# Antibody Fv design against a DUF965 family protein from Fructilactobacillus fructivorans

Target sequence: MMEHKQEDVSLFEDKSNLDIHKTLATVYQALIEKGYDPYVQLVGYLTSGDPAYLPKLNNARTLMCHYDREEIIDVLLHSYLKGKTPSMDRTADQ

Starting Fv, with VH and VL each numbered sequentially: VH: QVHLQQSGAELLRPGTSVKMSCKASGYTFYFFGIGWTKQRPGHGLEWIGDIKPLFDKVNYNEKFKGKATLTADKSSSTAYMQFSSLTSEDSAIYYCARLRRNGNVRIPSNYWGQGTSVTVSS VL: DIILTQDELSNPVTSGESVSISCRSSKSLLSSFDDFSLNWFLQRPGQSPQLLIYLTSFRASGVSDRFSGSGSGTDFTLEISRVKAEDVGVYYCQQGIGPVLTFGGGTKLEIK

Backbone model:
């Protein structure tokens, strides 16, 4: 059983790739626990920026919302493209 | 190791301009904002503006519009701030700092430059 | 602009005691994601500001658990337990929700 501690979450450590993976896992579980389809809610958040897609359970909303959405998308793209260079070098064309 | 290295102290005459730099290392430069803050003795801390390098989005404190120009060079991971028409009131320490944004909400960080001292003398 | 008001500490603090520093905002600091956007910094003499607390109550990485933040709406508090010599400096609150970021005037902490 996972233990939850709202006040202990550090949002400033610049281990962004690792912290974003942990954040996505936490948010995914919170969405499942609240009975949502997590993919629908996460896509809704990433495309709109509307925090209402994310639950407050386990600090999921705060954990997700304190990141720039572009950071999250970059981590997802790297995971899909197996460590290709960040798309920053092609951001104007993509 | 995230690090922000600011350019050195400047001694300038009134009516001139200055361009100071903030070189970032240890992270993906274009995904984070760089905010600039002025500190004068006796006047506290005053936000000037911030820039998000990914799309060169800049937000200014209205007080500094036309006075400050924020730019970024992604290839050198360096943010710049230029002040024009210097007066003695511009004598201050200027800090750059990394930040995150969600809409208009800024989330600050521990990563601050060491400060650039600007002195404007007649 | 959102105005942040900080009270002064009337006397130097005895090492090992606790202190509370207040910050009051002219407007609610409730963000679009339901956290209050009030941050706390310590500036030690001759140094850049150091982030202590963000979004009212979240400690920055590496910050001692002797520091805690609380508050809601327009009223916020930084608590420092077991004050040490290294805590000497000026404490600033900052809001991050308005179009123009603003800082409080600072609260100086001294140890006798």
């Amino acid at each position: 059983m996972m233990e939850h501690k709202q006040e202990d979450v550090s949002l400033f450590e610049d281990k962004s790739n690792l912290d974003i993976h942990k954040t996505l896992a936490t948010v995914y579980q919170a969405l499942i626990e609240k009975g949502y389809d997590p993919y629908v809610q996460l896509v809704g958040y990433l495309t709109s920026g509307d925090p209402a897609y994310l639950p407050k359970l386990n600090n999921a909303r705060t954990l997700m919302c304190h990141y720039d959405r572009e950071e999250i998308i970059d981590v997802l793209l790297h995971s899909y493209l197996k460590g290709k260079t960040p798309s920053m070098d092609r951001t104007a064309d993509q | 190791q995230v690090h922000l290295q600011q350019s050195g102290a400047e001694l300038l005459r009134p009516g001139t301009s200055v361009k100071m730099s903030c070189k970032a290392s240890g992270y993906t430069f274009y995904f984070f904002g760089i905010g600039w803050t002025k500190q004068r003795p006796g006047h506290g801390l005053e936000w000037i503006g911030d820039i998000k390098p990914l799309f060169d989005k800049v937000n200014y404190n209205e007080k500094f519009k036309g006075k400050a120009t924020l730019t970024a060079d992604k290839s050198s991971s360096t943010a710049y701030m230029q002040f024009s028409s210097l007066t003695s009131e511009d004598s201050a320490i200027y800090y750059c700092a990394r930040l995150r944004r969600n809409g208009n909400v800024r989330i600050p960080s521990n990563y601050w430059g060491q400060g650039t001292s600007v002195t404007v003398s007649s | 602009d959102i105005i942040l008001t900080q009270d002064e500490l009337s006397n130097p603090v005895t090492s090992g005691e606790s202190v509370s520093i207040s910050c009051r905002s002219s407007k609610s600091l409730l963000s679009s994601f339901d956290d209050f956007s009030l941050n706390w910094f310590l500036q030690r003499p001759g140094q850049s500001p150091q982030l202590l607390i963000y979004l009212t109550s979240f400690r920055a990485s590496g910050v001692s658990d002797r520091f805690s933040g609380s508050g809601s709406g327009t009223d916020f508090t930084l608590e420092i337990s077991r004050v040490k010599a290294e805590d000497v400096g000026v404490y600033y609150c900052q809001q991050g929700i308005g179009p123009v970021l603003t800082f409080g005037g600072g609260t100086k902490l001294e140890i006798k």

The structures and outcomes here all came from structure prediction, and binding was never measured.

## Round 1

The mutations VH Phe31→Val (CDR-H1), VH Leu54→Glu (CDR-H2) and VL Arg59→Asn (CDR-L2) underperformed the starting design in silico. VH Phe31 had rested against target Glu70, Glu71 and Asp74, and VH Leu54 against Glu70, while VL Arg59 only grazed target Val9. The variant could not be placed reliably. Valine covers less surface than phenylalanine, and a glutamate beside this acidic patch may have been repelled. The starting design remained the running best.

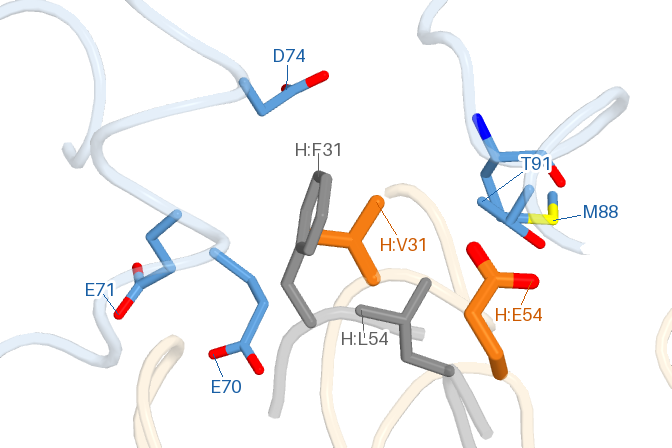
VH Phe31→Val and Leu54→Glu near target Glu70, Glu71 and Asp74, with old side chains in gray, new ones in orange and target residues in blue. Dashes in these pictures mark polar contacts in a single prediction; some don't hold up in repeat predictions, and the text doesn't count them.

## Round 2

With VH Tyr30→Thr and Phe31→Lys in CDR-H1 and VL Phe58→Met in CDR-L2, the design underperformed in silico and was dropped. VH Tyr30 had made no lasting contact, but VH Phe31 had covered the target's acidic patch and VL Phe58 had lain against target Asn59 and Thr62. No dependable pose emerged. Lysine might seem suited to acidic neighbours, yet exchanging both rings for flexible chains may have cost more in packing than the charge returned.

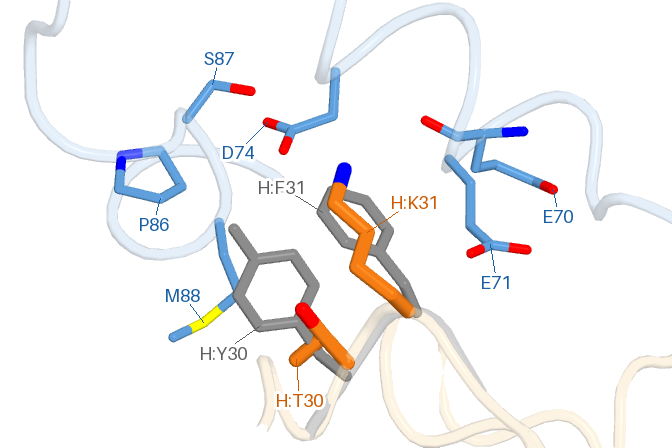
VH Phe31→Lys and Tyr30→Thr, with target Glu70, Glu71 and Asp74.

## Round 3

VL Ser32→Asp (CDR-L1), Tyr54→Trp (framework) and Leu55→Glu (CDR-L2) together underperformed the running best by a wide margin in silico. The original residues had only brushed the target: VL Ser32 at Pro51, VL Tyr54 at Val9 and Phe12, and VL Leu55 at Thr62. Such light contacts did not explain why the pose became uncertain, although added bulk and negative charge at the rim could have contributed. None was kept.

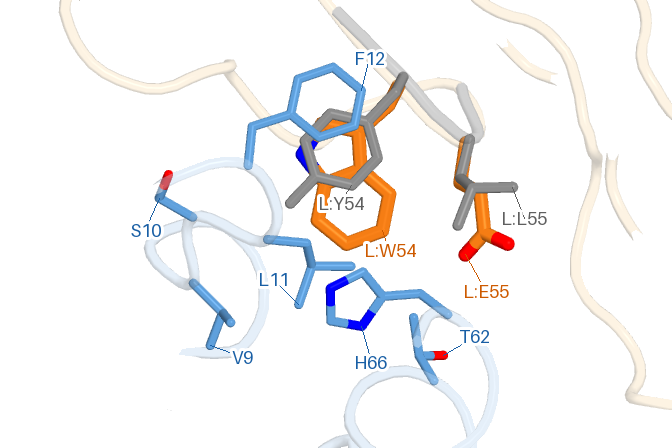
VL Tyr54→Trp and Leu55→Glu, with target Val9, Phe12, Thr62 and His66.

## Round 4

VH Tyr30→Gln (CDR-H1), VH Ser109→Leu (CDR-H3) and VL Ser61→Gly (CDR-L2) were discarded after heavily underperforming in silico. Neither VH position had engaged the target consistently, and VL Ser61 had merely skimmed target Ser10 and Glu13. The variant had no trustworthy placement, and the old contacts offered no reason why.

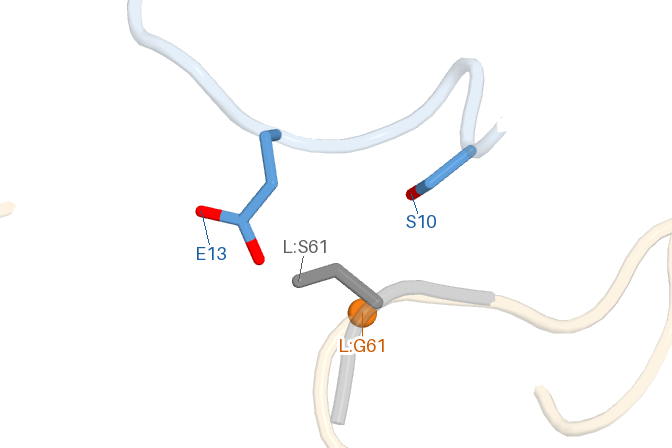
VL Ser61→Gly, with target Ser10 and Glu13.

## Round 5

The variant carrying VH Phe55→Ala in CDR-H2 and VH Asn102→Phe and Pro108→Arg in CDR-H3 greatly underperformed in silico. VH Asn102 had hydrogen-bonded to target Tyr45 and the backbone of Cys65, which a phenylalanine side chain cannot do. VH Phe55 had only just reached target Glu70, and VH Pro108 had no stable contact, though proline can hold a loop in shape. Lost hydrogen bonds or a looser CDR-H3 could account for the unresolved pose. The running best stood.

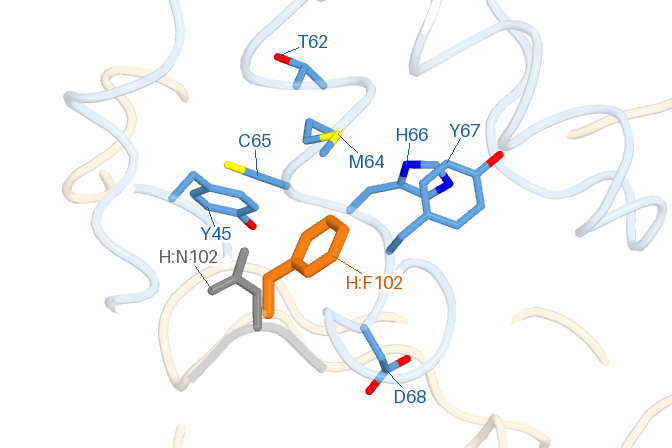
VH Asn102→Phe, with target Tyr45, Cys65 and His66.

## Round 6

Combining VH Tyr30→Thr (CDR-H1), Phe55→Asn (CDR-H2) and Arg100→Leu (CDR-H3) gave a design that underperformed in silico and was set aside. VH Arg100 had lain along target His66 and Tyr67 and formed a salt bridge with Glu71. Leucine offers a greasy surface but neither the reach nor the charge for that bridge. This seemed the likeliest reason that no convincing pose was found, since VH Tyr30 and Phe55 had made little or no contact.

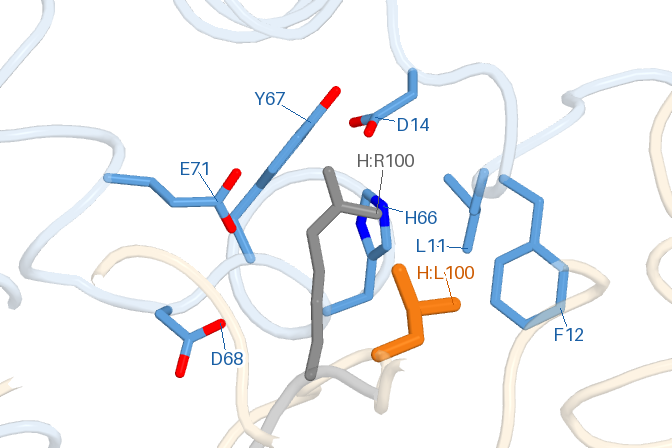
VH Arg100→Leu, with target His66, Tyr67 and Glu71.

## Round 7

VH Tyr30→Phe (CDR-H1), VH Tyr111→Phe (CDR-H3) and VL Asp34→Thr (CDR-L1) sharply underperformed in silico, leaving the running best unchanged. The VH mutations only removed hydroxyls, from Tyr30, which had no regular partner, and Tyr111, which grazed target Asp14. VL Asp34, however, had packed against target Lys56 and formed salt bridges with Lys56 and Arg61. Neutral threonine cannot balance that basic pair, which may be why the variant was not placed with confidence.

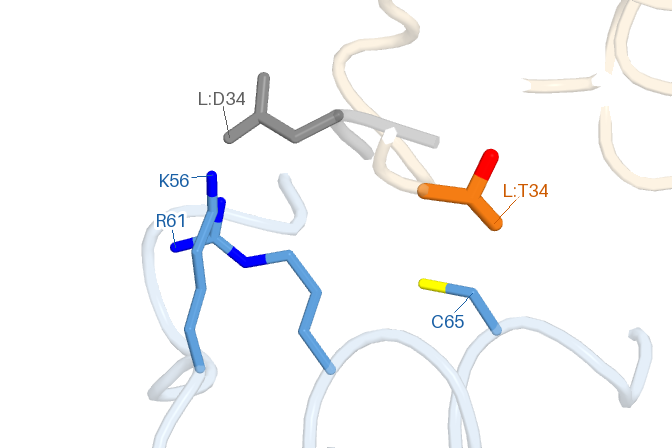
VL Asp34→Thr, with target Lys56, Arg61 and Cys65.

## Round 8

VH Tyr27→Arg (CDR-H1), Leu54→Asn (CDR-H2) and Ile107→Leu (CDR-H3) outperformed the starting design by a wide margin in silico, and this variant became the running best.

Where VH Tyr27 had made no lasting contact, arginine formed a salt bridge with target Asp74 and both hydrogen-bonded to and packed against His78. VH Asn54 gave up the leucine's contact with target Glu70, while VH Leu107 stayed against target His66. The pose shifted, bringing VH Arg98 into a salt bridge with target Glu71 and taking VH Phe32 off that residue. Better charge pairing along the acidic helix was a plausible source of the gain, although no mutation was tested alone.

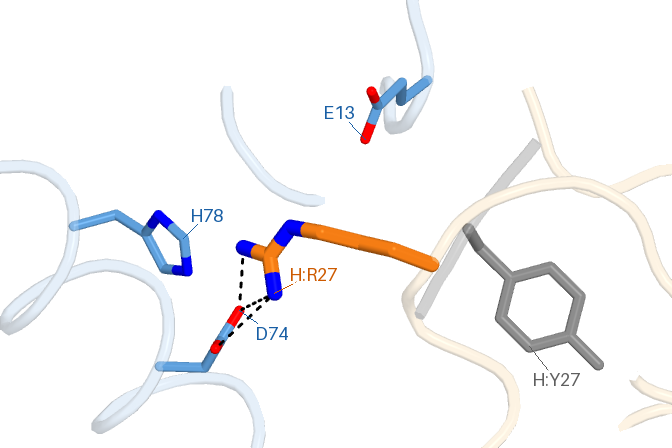
VH Tyr27→Arg, with target Asp74 and His78.

## Round 9

VH Leu107→Phe (CDR-H3), VL Asp35→Lys (CDR-L1) and VL Tyr54→Ser (framework) underperformed the running best in silico and were not retained. In a shifted pose, VH Phe107 still lay against target His66. VL Tyr54, which packed against His66 in the running best, gave way to a serine that hydrogen-bonded to it instead. VL Lys35 still touched target Thr62 but lost the aspartate's hydrogen bond. That loss, a positive charge near the target's basic residues, or thinner cover over His66 might each have hurt.

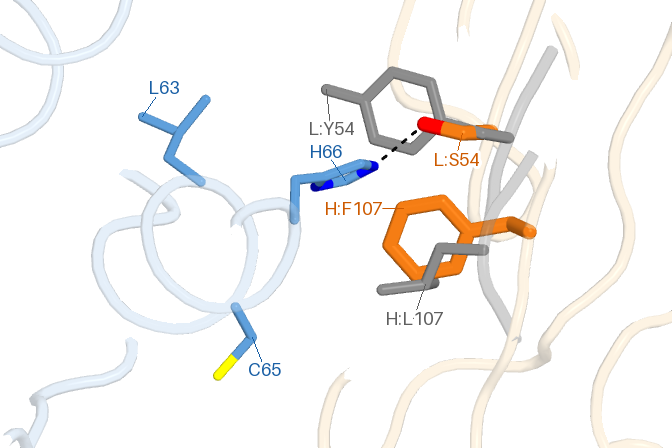
VH Leu107→Phe and VL Tyr54→Ser, with target Leu63, Cys65 and His66.

## Round 10

A design with VH Phe55→Leu in CDR-H2 and VL Phe58→Ser and Ser61→Tyr in CDR-L2 severely underperformed in silico. VH Phe55 had been marginal at target Glu70, and VL Ser61 no longer made steady contact. VL Phe58 had supplied a broad face against target Asn59 and Thr62, which serine is too small to replace. That may have helped unsettle the pose, which could not be defined. The round 8 design stayed in place.

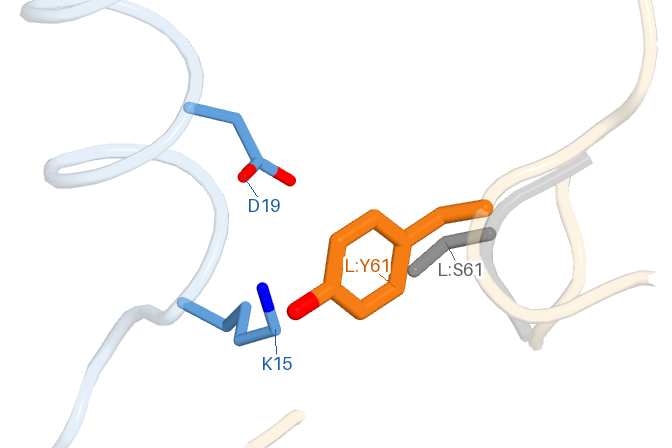
VL Ser61→Tyr, with target Lys15 and Asp19.

## Round 11

VH Phe31→Arg (CDR-H1), VH Lys52→Tyr (CDR-H2) and VL Phe58→Gln (CDR-L2) underperformed badly in silico and were rejected. VH Lys52 had formed salt bridges with target Asp68 and Glu70, which tyrosine cannot maintain. The rings of VH Phe31, against target Glu70 and Asp74, and VL Phe58, against target Asn59 and Thr62, were removed as well. No reliable pose remained. As in round 2, a positive charge at VH position 31 did not make up for the accompanying changes.

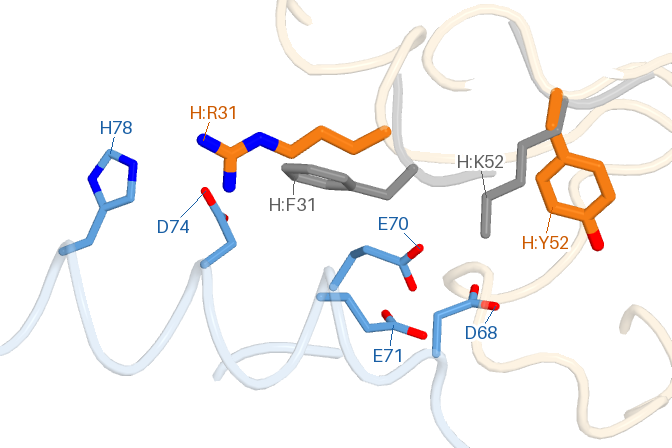
VH Phe31→Arg and Lys52→Tyr, with target Asp68, Glu70 and Asp74.

## Round 12

In silico, VH Asn102→Pro (CDR-H3), VL Asp35→Asn (CDR-L1) and VL Phe58→Thr (CDR-L2) underperformed the running best, which was retained. VH Pro102 packed against target Cys65 but lacked the hydrogen bonds to Tyr45 and the Cys65 backbone. VL Asn35 touched target Thr62 without hydrogen-bonding to it, and VL Thr58 met target His66 instead of Asn59 and Thr62.

As the pose shifted, VH Arg100 hydrogen-bonded to the backbone of target His66, VL Tyr54 also hydrogen-bonded to His66, and VL Phe33 reached target Tyr45. Meanwhile, VH Arg27 lost its packing against target His78, and VH Arg100 against target Tyr67 and Asp68. The new contacts apparently did not repay the old ones.

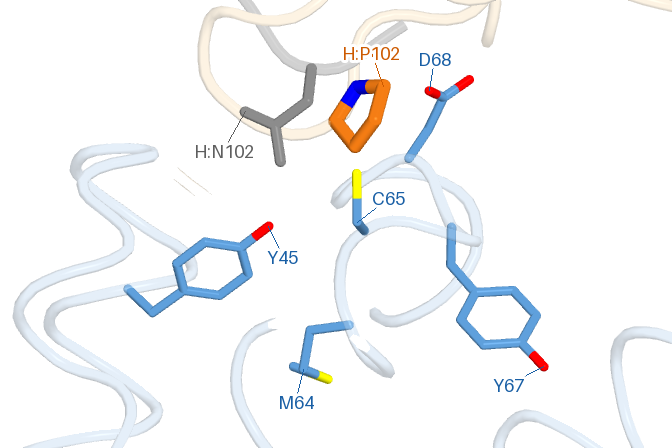
VH Asn102→Pro, with target Tyr45, Cys65 and Asp68.

## Round 13

VH Arg27→Tyr in CDR-H1, with Arg101→Leu and Asn102→Pro in CDR-H3, underperformed by a large margin in silico and went no further. The restored VH Tyr27 held neither target Asp74 nor His78. VH Arg101 had made a backbone hydrogen bond to target Asp68, and VH Asn102 had bonded to target Tyr45 and Cys65. Instead, the Fv adopted a different pose, with VH Leu101 grazing target Tyr53 and VH Pro102 resting against it. Losing polar anchors in both loops probably allowed the move.

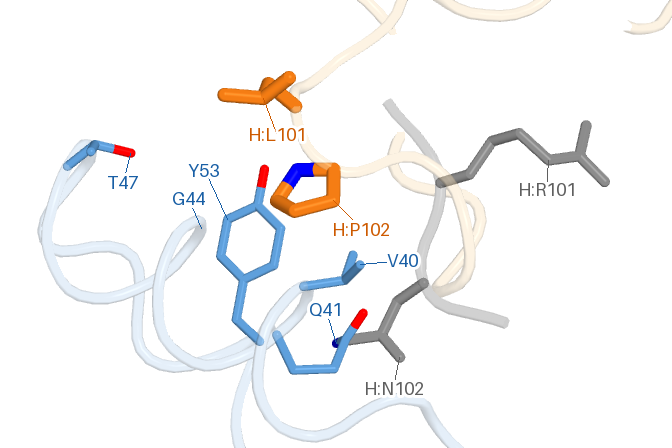
VH Asn102→Pro and Arg101→Leu, with target Gln41, Thr47 and Tyr53.

## Round 14

The set of VH Thr28→Arg and Phe31→Ser (CDR-H1) and VL Tyr54→Phe (framework) strongly underperformed in silico and was not carried forward. VH Thr28 had no consistent contact, and VL Tyr54, lying against target His66, lost only its hydroxyl. The largest loss of contact surface was likely at VH Phe31, since serine could hardly cover target Glu70 and Asp74. With the variant's placement uncertain, this remained an inference.

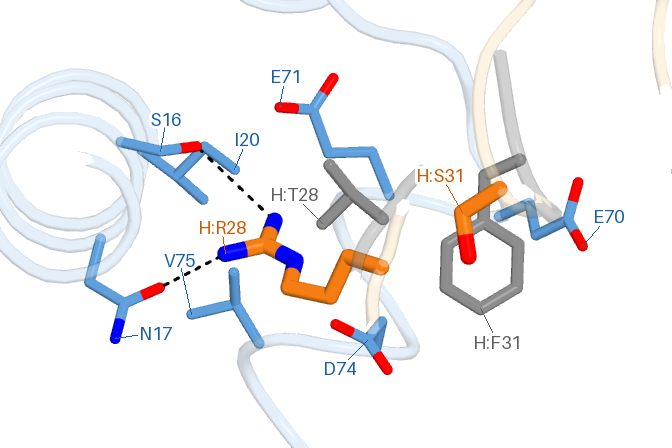
VH Thr28→Arg and Phe31→Ser, with target Asn17, Glu70 and Asp74.

## Round 15

VH Arg27→Pro (CDR-H1), VH Leu107→Gly (CDR-H3) and VL Ser61→Asn (CDR-L2) greatly underperformed the running best in silico. The Fv took a different pose in which none of the new residues engaged the target steadily. VL Ser61 had not done so either, but VH Arg27 had held target Asp74 and His78, and VH Leu107 had covered target His66. Proline has no charge and glycine no side chain, so both anchors were probably lost outright. The mutations were dropped.

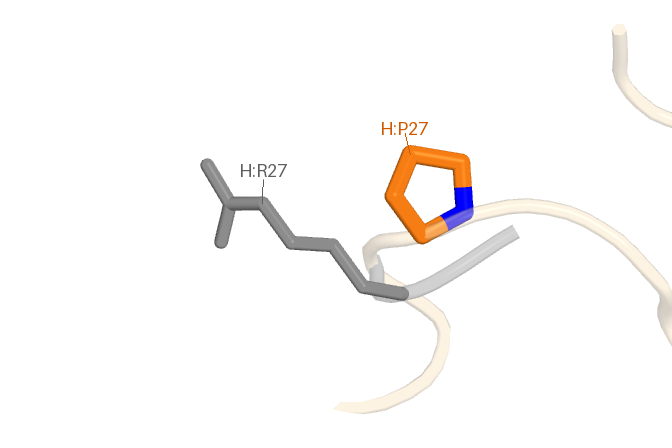
VH Arg27→Pro, with no target residue close enough to be drawn.

## Round 16

With VH Phe55→Leu (CDR-H2), VH Arg101→Phe (CDR-H3) and VL Asp34→Met (CDR-L1), the variant heavily underperformed in silico and was discarded. No credible pose was obtained. VH Phe55 had only brushed target Glu70, and the hydrogen bond from VH Arg101 to target Asp68 used its backbone, which phenylalanine could in principle preserve. Methionine, however, could not replace the salt bridges from VL Asp34 to target Lys56 and Arg61. Together with round 7, this suggested a need for negative charge there.

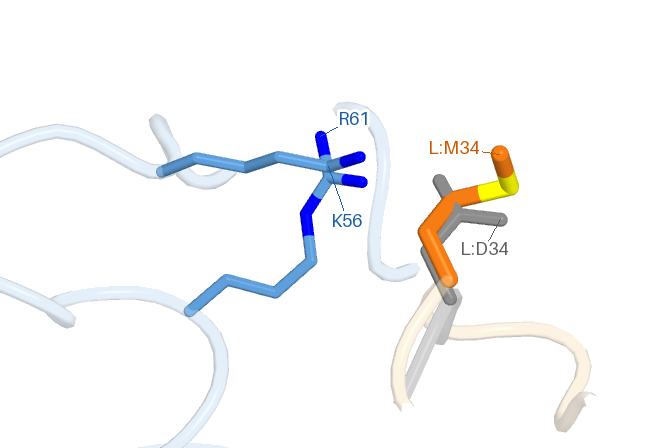
VL Asp34→Met, with target Lys56 and Arg61.

## Round 17

VH Arg27→Tyr in CDR-H1 and VH Arg98→Gln and Arg100→Asp in CDR-H3 underperformed in silico, so the running best held. The arginines had formed salt bridges, VH Arg27 with target Asp74, and VH Arg98 and Arg100 with target Glu71. VH Arg100 had also packed along target His66, Tyr67 and Asp68. In the different pose that resulted, VH Tyr27 and Gln98 had no stable partners, and VH Asp100 just reached target Tyr53. Removing and reversing positive charge presumably made the acidic helix a poor match.

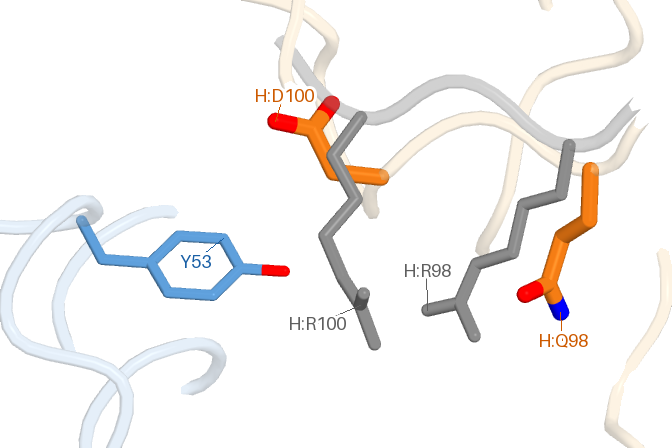
VH Arg100→Asp and Arg98→Gln, with target Tyr53.

## Round 18

VH Leu107→Phe (CDR-H3), VL Ser32→His (CDR-L1) and VL Tyr54→Leu (framework) outperformed the running best in silico and were kept. VL His32 packed against target Pro51, which serine had only skimmed. VH Phe107 and VL Leu54 both maintained packing against target His66, and a shift in pose brought VL Phe58 onto target Val9. Fuller packing, with the salt bridges of VH Arg27 and VL Asp34 preserved, may explain the gain. VH Phe107 had also appeared in the underperforming round 9 variant, so it could not be credited alone.

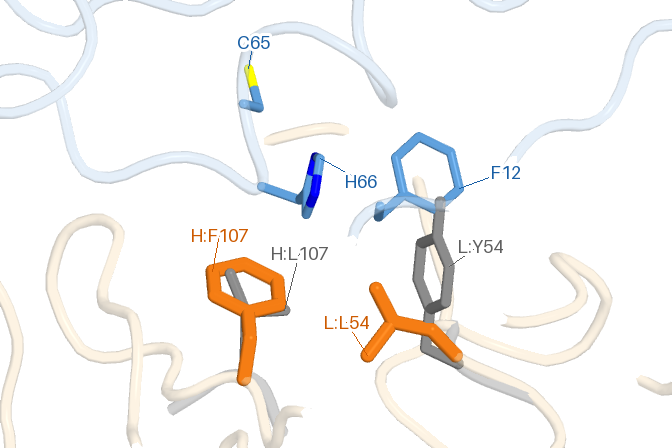
VL Tyr54→Leu and VH Leu107→Phe, with target Phe12, Cys65 and His66.

## Final design and what the predictions favored

The round 18 design was the best overall. It far outperformed the start in silico, with a moderately confident predicted interface, and carried VH Tyr27→Arg, Leu54→Asn and Ile107→Phe, and VL Ser32→His and Tyr54→Leu.

Final sequence: VH: QVHLQQSGAELLRPGTSVKMSCKASGRTFYFFGIGWTKQRPGHGLEWIGDIKPNFDKVNYNEKFKGKATLTADKSSSTAYMQFSSLTSEDSAIYYCARLRRNGNVRFPSNYWGQGTSVTVSS VL: DIILTQDELSNPVTSGESVSISCRSSKSLLSHFDDFSLNWFLQRPGQSPQLLILLTSFRASGVSDRFSGSGSGTDFTLEISRVKAEDVGVYYCQQGIGPVLTFGGGTKLEIK

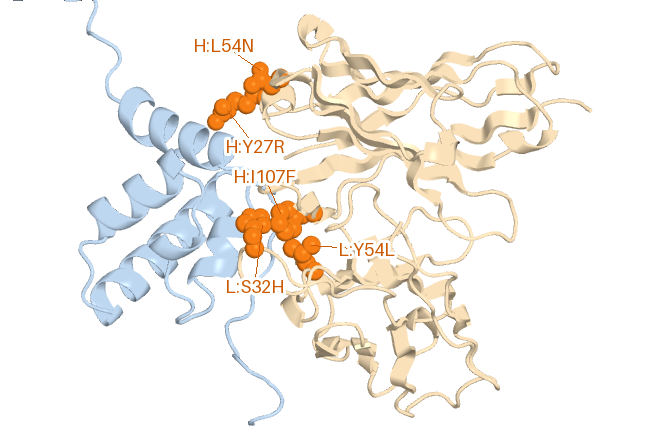
The final complex, with the target in pale blue, the Fv in pale orange and side chains that differ from the start as orange spheres.

The predictions favored charges matched to each side of the site. The target's acidic stretch suited long, positive side chains: VH Arg27 at Asp74 and His78, VH Lys52 at Asp68 and Glu70, and VH Arg100 at Glu71. Target Lys56 and Arg61 suited the carboxylate of VL Asp34. Between these, short polar residues supplied hydrogen bonds, VH Asn102 to target Tyr45 and the Cys65 backbone, and VL Asp35 to target Thr62.

Rings and nonpolar side chains were favored for packing: VH Phe31 over target Glu70 and Asp74, VH Phe107 and VL Leu54 at target His66, VL His32 and Phe33 at target Pro51, and VL Phe58 at target Val9, Asn59 and Thr62.

Because mutations always came in groups, these preferences were inferred. The predictions argued against neutralizing or reversing the paired charges, giving up the hydrogen bonds of VH Asn102 or VL Asp35, and trading VH Phe31 or VL Phe58 for small or flexible side chains, even where a new charge looked complementary.